# Editing an antibody Fv against ribosomal protein bL21

Target sequence: MAEKPAAKPKAAAAKAEAKDQSDSYAIVEASGQQFWLQPNRYYDLDRLQAAVDDTVTLENVLLIKDGKNDTTVGQPYVKGASVELKVMDHRRGPKIIVYKMRPKKKTRRKNGHRQELTRVMVQSISIDGKALS

Starting Fv: VH: QVQLQESGPGLVKPSQTLSLTCTVSGYSITSGYYWHWIRQHPGKGLEWIGHIYHSGSTDYNPSLKSLVTISADTSKNQFSLKLSSVTAADTAVYYCARSEWELFGYFDYWGQGTTVTVSS VL: DIQMTQSPSSVSASVGDRVTITCKASQSISSYVAWYQQKPGKAPEPLIYDASSLQSGVPSRFSGSGSGTDFTLTISSLQPEDFATYYCQQANSFPYTFGQGTKLEIK

The two are predicted to dock like this:
Amino acid sequence: MAEKPAAKPKAAAAKAEAKDQSDSYAIVEASGQQFWLQPNRYYDLDRLQAAVDDTVTLENVLLIKDGKNDTTVGQPYVKGASVELKVMDHRRGPKIIVYKMRPKKKTRRKNGHRQELTRVMVQSISIDGKALS
Amino acid sequence: QVQLQESGPGLVKPSQTLSLTCTVSGYSITSGYYWHWIRQHPGKGLEWIGHIYHSGSTDYNPSLKSLVTISADTSKNQFSLKLSSVTAADTAVYYCARSEWELFGYFDYWGQGTTVTVSS
Amino acid sequence: DIQMTQSPSSVSASVGDRVTITCKASQSISSYVAWYQQKPGKAPEPLIYDASSLQSGVPSRFSGSGSGTDFTLTISSLQPEDFATYYCQQANSFPYTFGQGTKLEIK
């Protein structure tokens, strides 16, 4: 499966252009992973338990970049920060083949594995109830 | 081969509800694609209206959100647009379009378009 | 909303010419840009997605480039069938937005 542009978070230290001040994002922690979330963009996360069209609030916000202001870094979390997500859909990712290789035996066991995914749309990023977007 | 075809009235009076249907052939609308409505205003550019996924999840252009409803009828392999309280500003060519789940927001197939005029 | 601004608004060129159309986004959109060709009376047709990836069936004389805010569609050797209007479109965030179009006229 090819990674798709809309599913890729913007990399840290993406091009710094003095003119473009609108790149707000939050780095959140969920299930031991970090996700780089921009407002009004969708992302494919590990399966969430919420139903389609539910709102999910992430509060473990490690960092917020306000496009107009400097970065706020949590210790470990930014106090009063949250990210609201709308659940768009759940699906299994593309099938990948995981071979259990035994070096001396070459035992071949074909395990179809598909990561459970939830597509979410970032509705807002907030600090103390004030939306950045 | 995938084909999308818009249908509906070409003339709608102000304050009425515009209702259009897109019939999809050659592929099932339940196959993991996003189904969009996009319009093109006279002398202006293209405007994305919204989309529906087969799960029923919808997202709309915020400028139209309170006025628009997109729905699907999987038994007829169709999806539809309703736009309420239309004005002359809603006069446009209306297109239905598809995007892949992995290439979200890239419109790979378009219908031929249907012209809607809003006039008293 | 992310504004997409195309230049030029129109261009006249001869068969065989190299034509360049630019599109500027009001904020960084990474590589999330598509380009479409629209002939009079027809729906837009996809040319390029993800800034530089050629849609299946599109002639190799079309190419796209750019990232961040500045994007370019190039036709390396203009053909008579390339007379059309061209649109860029950002796929970074809702609402998806389009440039105002560039009309390509064949001399």

The target is large ribosomal subunit protein bL21 (rplU) from Prochlorococcus marinus. The site lies mostly on strands, where target Tyr42, Met88 and Met121 offer nonpolar surface among the charged Arg41, Asp44, Lys86, Asp89, Arg91 and Arg119.

Every structure and binding effect described here is computed rather than measured. Numbering runs sequentially along each chain, without an antibody numbering scheme.

## Variant 1

Heavy-chain Tyr53Arg, Trp101Arg and Leu103Glu, with light-chain Gln27His, are predicted to diminish binding sharply. In the starting design, heavy-chain Trp101 lies against target Asp44, Arg91 and Arg119, heavy-chain Tyr53 against Asp89, and light-chain Gln27 against Ser22. The variant cannot be placed reliably. Putting arginine beside two target arginines plausibly causes repulsion, though no edit is tested alone.

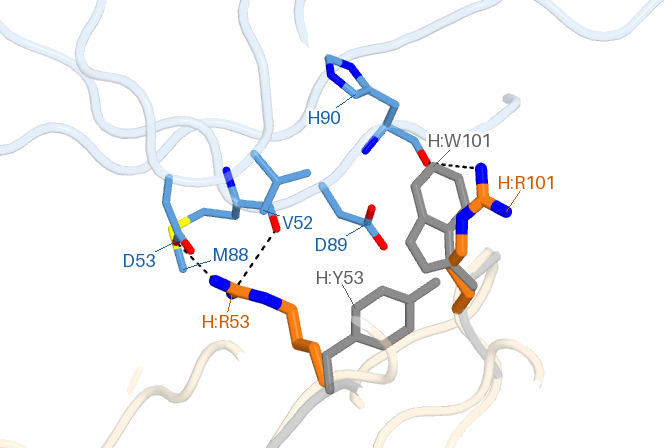
Heavy-chain Trp101Arg and Tyr53Arg with target Asp53, Met88 and Asp89, showing old side chains in gray, new ones in orange and target residues in blue. Dashes in these pictures mark polar contacts in a single prediction; the discussion ignores those that don't recur across predictions.

## Variant 2

Heavy-chain Phe104Trp plus light-chain Gln27Tyr, Asn92Asp and Phe94Gln is strongly disfavored by the calculation. Before the edits, heavy-chain Phe104 covers target Tyr42 and Met88, light-chain Asn92 hydrogen-bonds to Arg41, and light-chain Phe94 rests on Met121. No dependable pose emerges afterward, so crowding by tryptophan and loss of nonpolar contact with glutamine are only possibilities.

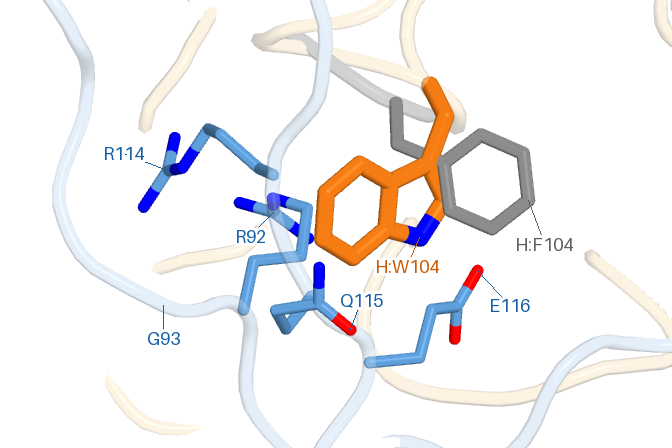
Heavy-chain Phe104Trp with target Arg92, Arg114 and Gln115, the old binder overlaid on the new pose.

## Variant 3

For heavy-chain His51Ser with light-chain Ser31Arg and Asp50Ala, the predicted effect is strongly negative. Heavy-chain His51 only grazes target Met88, and neither light-chain residue has a steady partner. The new pose is uncertain, and the old contacts do not explain the drop. The starting Fv remains the working design.

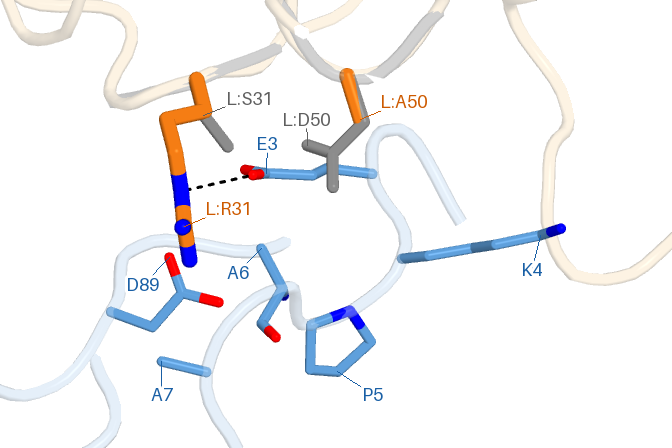
Light-chain Ser31Arg and Asp50Ala, overlaid beside target Glu3, Lys4 and Pro5.

## Variant 4

Heavy-chain His51Tyr, Asp59Glu and Leu103Thr, with light-chain Ser28Gly, are predicted to boost binding, and all four enter the working design. Heavy-chain Tyr51 sits against target Met88 more fully than histidine does, while Glu59 keeps the salt bridge to target Lys86. Heavy-chain Thr103 has no steady contact, and light-chain Gly28 brushes target Asp23.

The pose shifts, costing heavy-chain Glu102 its salt bridge to target Arg91. Better coverage of the methionine may contribute, but the gain belongs to the set.

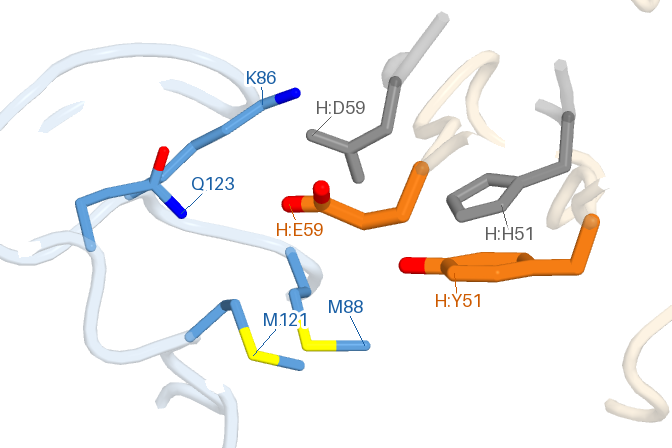
Heavy-chain Asp59Glu and His51Tyr with target Lys86, Met88 and Met121.

## Variant 5

With light-chain Gly28Asn, Tyr32Trp and Phe94His, the Fv is expected to be a much weaker binder. In the working design, light-chain Tyr32 lies against target Arg41 and light-chain Phe94 against Met121. The variant has no trustworthy pose. The larger indole may fit poorly beside the arginine, or polar histidine may suit the methionine less well.

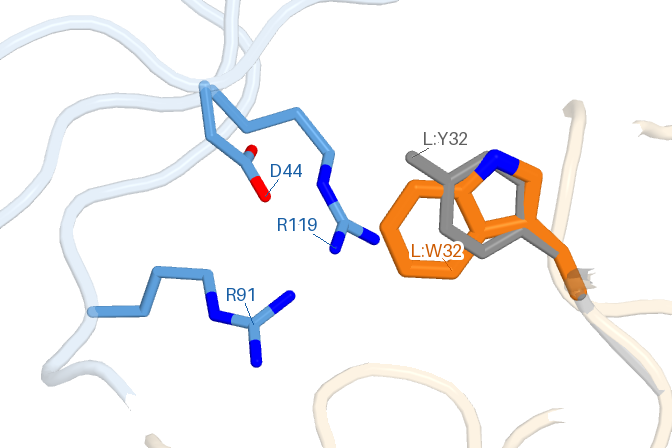
Light-chain Tyr32Trp, overlaid beside target Asp44, Arg91 and Arg119.

## Variant 6

Heavy-chain Ser55Tyr with light-chain Asn92Gly and Phe94Asn is predicted to be very harmful. Heavy-chain Ser55 skims target Val52 and Asp89, while light-chain Asn92 and Phe94 make backbone hydrogen bonds to target Arg41 and Asn40. Such bonds can survive substitution in principle, but here the pose becomes unreliable. Glycine might loosen the loop, and asparagine cannot supply a phenyl ring's nonpolar surface.

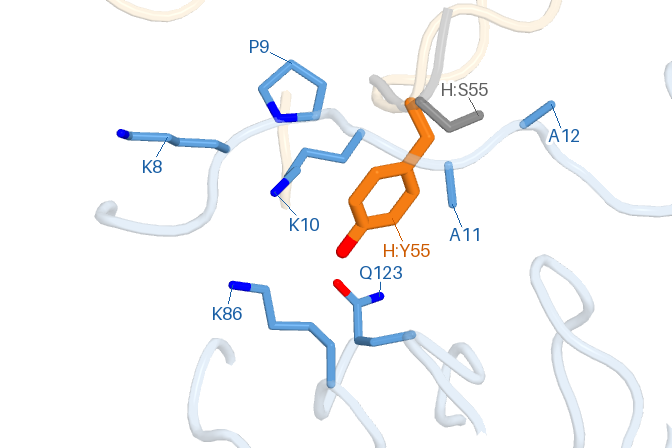
Heavy-chain Ser55Tyr, overlaid beside target Lys8, Pro9 and Lys86.

## Variant 7

Heavy-chain Tyr51Ser and Glu59Asp, with light-chain Gln55Tyr, are favored by the calculation and carried forward. Heavy-chain Ser51 gives up the contact with target Met88, heavy-chain Asp59 still pairs with Lys86, and light-chain Tyr55 has no steady partner.

Neighboring contacts rearrange. Heavy-chain Tyr53 moves from target Asp89 to Met88. Heavy-chain Ser55 settles against target Val52 and takes over from heavy-chain Ser57 in hydrogen-bonding to the Met88 backbone. A small residue at heavy-chain 51 may allow this, though variant 3 shows that serine there is no guarantee.

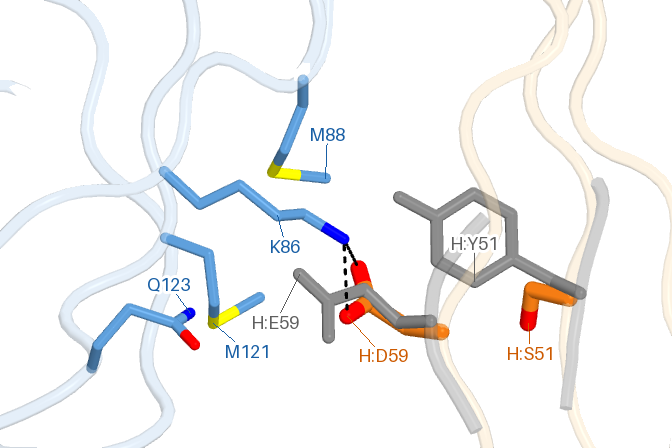
Heavy-chain Glu59Asp and Tyr51Ser with target Lys86, Met88 and Met121.

## Variant 8

Heavy-chain Thr103Tyr with light-chain Asp50Lys and Tyr55Gln is predicted to diminish binding greatly. None of the replaced residues touches the target consistently, and the new complex is poorly defined, so contacts offer no explanation. Reversing a negative charge against a site with several arginines is one suspect.

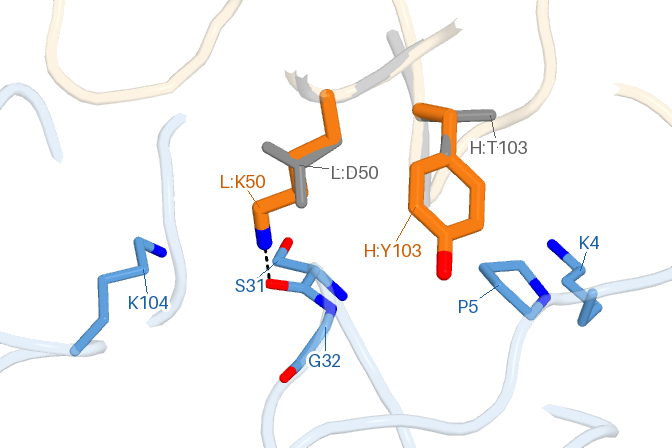
Light-chain Asp50Lys and heavy-chain Thr103Tyr, overlaid beside target Lys4, Pro5 and Lys104.

## Variant 9

When heavy-chain Tyr53Phe accompanies light-chain Asp50Lys and Tyr55Gln, the predicted effect is negative. The ring at heavy-chain 53, now without its hydroxyl, moves from target Met88 to Asp89, and heavy-chain Ser55 loses contact with Asp89. Neither light-chain position engages the target steadily before or after, although the charge reversal could act at a distance.

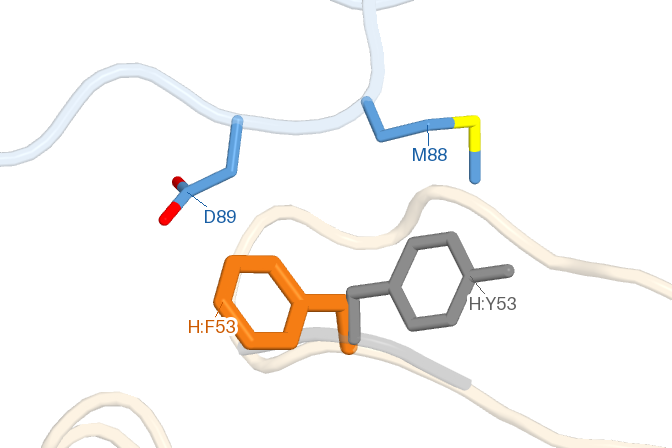
Heavy-chain Tyr53Phe with target Met88 and Asp89.

## Variant 10

Heavy-chain Glu100Tyr with light-chain Tyr55Gln is heavily disfavored by the calculation. Neither original residue has a lasting target contact, and the variant's placement is uncertain, leaving the loss unexplained. Heavy-chain Glu100 might matter indirectly, through its charge or by shaping the loop that carries Trp101.

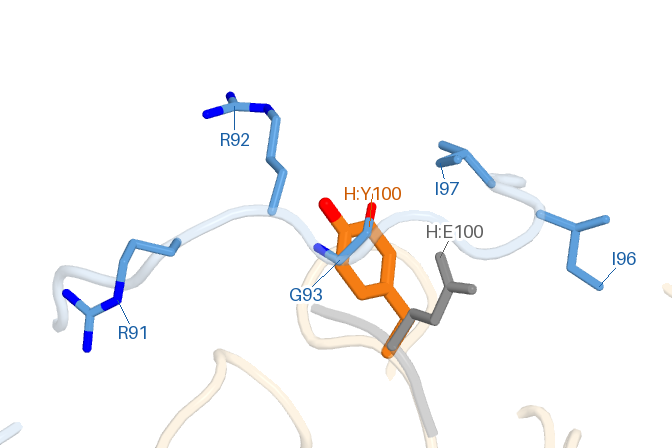
Heavy-chain Glu100Tyr, overlaid beside target Arg91, Arg92 and Ile96.

## Variant 11

Heavy-chain Thr103Leu with light-chain Tyr32His and Asp50Lys is expected to give a far weaker binder. Of the replaced residues, only light-chain Tyr32 has a steady partner, target Arg41, which it both leans on and hydrogen-bonds. The shorter histidine may not manage both jobs. Without a credible new pose, and with the charge reversal present again, the cause stays open.

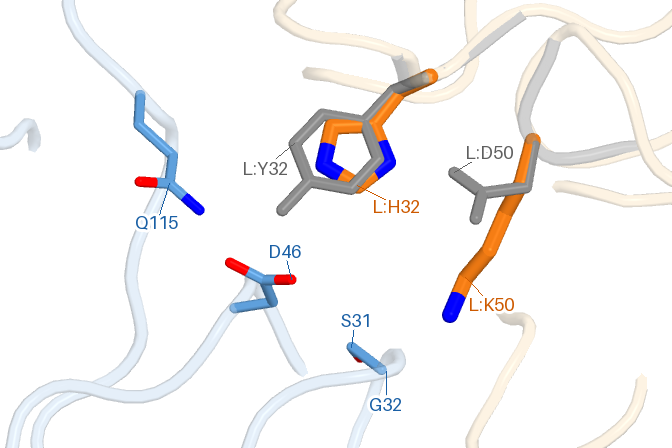
Light-chain Tyr32His and Asp50Lys, overlaid beside target Ser31, Asp46 and Gln115.

## Variant 12

Heavy-chain Thr103Tyr and Phe104Met, with light-chain Tyr55Gln, are predicted to be helpful and join the working design. In a shifted pose, heavy-chain Tyr103 reaches target Glu3 and Lys4 and hydrogen-bonds to the Lys4 backbone, whereas threonine has no steady partner. Flexible, nonpolar heavy-chain Met104 keeps the contacts with target Tyr42 and Met88.

Variant 8 shares two of these edits, so the difference lies in adding heavy-chain Met104, retaining light-chain Asp50, or both.

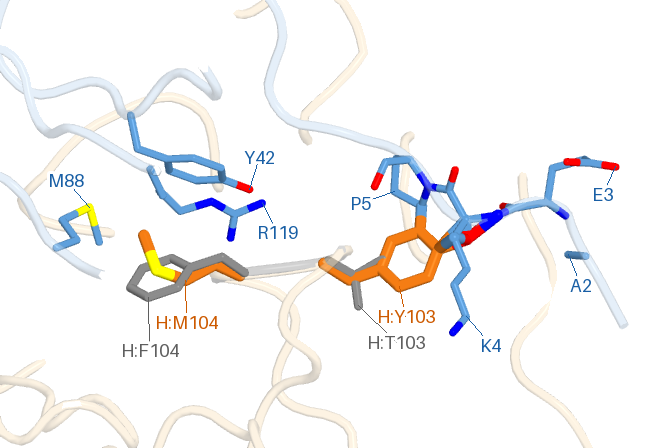
Heavy-chain Phe104Met and Thr103Tyr, overlaid beside target Glu3, Lys4, Tyr42 and Met88.

## Variant 13

Heavy-chain Tyr103Arg and Met104Phe, with light-chain Asp50Ala, are predicted to diminish binding. The pose moves, but heavy-chain Phe104 still covers target Tyr42 and Met88. The visible losses lie near the target's N-terminus, where heavy-chain Arg103 does not hold Glu3 or Lys4 and light-chain Ala50 lacks the aspartate's contact with Pro5. Both edits also make the binder more positive, which may suit this site poorly.

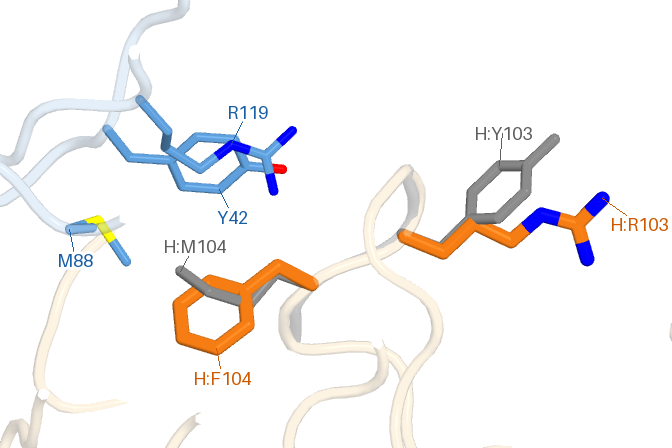
Heavy-chain Met104Phe and Tyr103Arg, overlaid beside target Tyr42, Met88 and Arg119.

## Variant 14

For heavy-chain Gly32Asp and Met104Leu with light-chain Tyr96Leu, the predicted effect is slightly positive, and this becomes the working design. Heavy-chain Asp32 forms a salt bridge with target Arg91 in place of glycine's backbone hydrogen bond. Heavy-chain Leu104 keeps target Tyr42 but loses Met88, and light-chain Leu96 drops a faint contact with Tyr42.

As the pose shifts, heavy-chain Tyr103 stops resting on target Glu3 and Lys4, as does light-chain Asn92 on Arg41. The new charge pair may narrowly outweigh these losses.

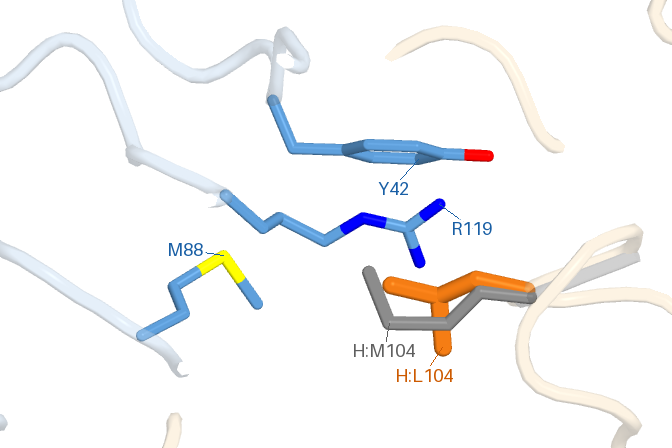
Heavy-chain Met104Leu, overlaid beside target Tyr42, Met88 and Arg119.

## Variant 15

Heavy-chain Trp101Ser with light-chain Phe94Tyr is predicted to be harmful. Serine keeps the backbone hydrogen bond to target Arg119 and adds a bond to Arg91. However, it forfeits the indole's broad contact with target Asp44, Arg91 and Arg119, along with the hydrogen bond to Asp89.

Light-chain Tyr94 preserves phenylalanine's contacts, and the shifted pose lets light-chain Ser67 bond to target Glu17. Losing tryptophan is therefore the likelier cause.

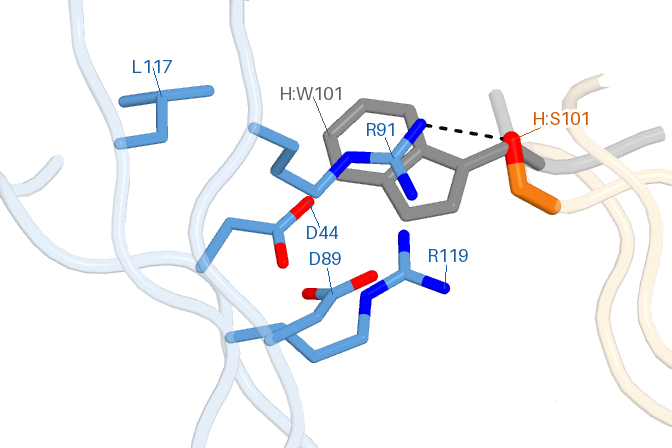
Heavy-chain Trp101Ser with target Asp44, Asp89, Arg91 and Arg119.

## Variant 16

Heavy-chain Asp32Gly with light-chain Leu96Tyr is predicted to be harmless but no better, so the working design stands. The salt bridge to target Arg91 dwindles to a glancing contact, and light-chain Tyr96 just reaches target Tyr42. The pose shifts so that light-chain Gln27 and Gly28 hydrogen-bond to target Asp23 and Gln21, while light-chain Tyr32 no longer lies against Arg41. These exchanges may cancel, suggesting that the salt bridge is dispensable.

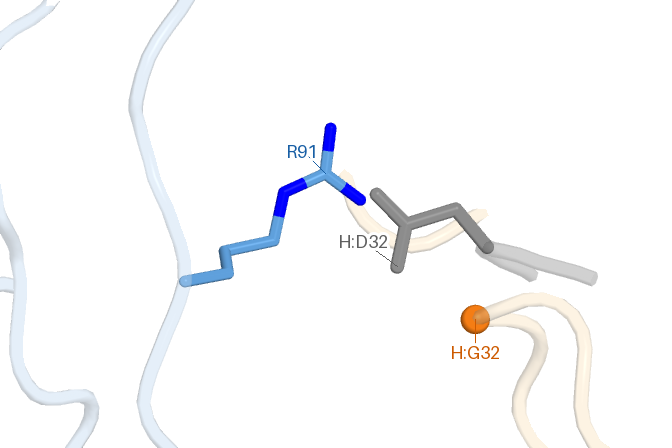
Heavy-chain Asp32Gly with target Arg91.

## The final design and what the target wants

The best design overall is variant 14: VH: QVQLQESGPGLVKPSQTLSLTCTVSGYSITSDYYWHWIRQHPGKGLEWIGSIYHSGSTDYNPSLKSLVTISADTSKNQFSLKLSSVTAADTAVYYCARSEWEYLGYFDYWGQGTTVTVSS VL: DIQMTQSPSSVSASVGDRVTITCKASQGISSYVAWYQQKPGKAPEPLIYDASSLQSGVPSRFSGSGSGTDFTLTISSLQPEDFATYYCQQANSFPLTFGQGTKLEIK

It carries heavy-chain Gly32Asp, His51Ser, Leu103Tyr and Phe104Leu, plus light-chain Ser28Gly and Tyr96Leu. It is expected to be a much stronger binder than the start, with moderate confidence in the modelled interface.

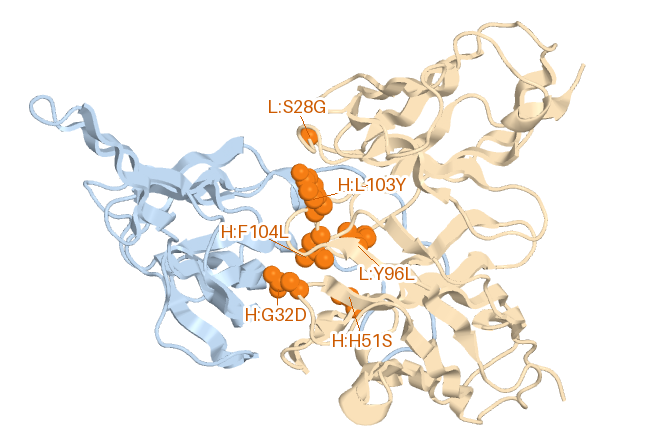
The final complex, with the target in pale blue, the binder in pale orange and side chains that differ from the start as orange spheres.

The predictions favor aromatic and nonpolar contacts supported by acidic side chains. In the heavy chain, that means tryptophan at 101 against target Arg91 and Arg119, and Tyr34 and Tyr53 around target Met88 and Asp89. Heavy-chain 104 takes leucine, methionine or phenylalanine against target Tyr42, and heavy-chain 59 takes either acid opposite Lys86. Heavy-chain Asp32 and Glu102 pair with target Arg91, while small heavy-chain Ser55 and Ser57 supply hydrogen bonds. In the light chain, the favored arrangement is Tyr32 and Asn92 at target Arg41, with Phe94 on target Met121 and its backbone bonded to Asn40.

The calculations discourage adding positive charge, replacing light-chain Asp50 or Tyr32, replacing heavy-chain Glu100 or Trp101, and putting glutamine, asparagine or histidine at light-chain 94. Every variant combines edits, so these are patterns across sets rather than isolated effects of single residues.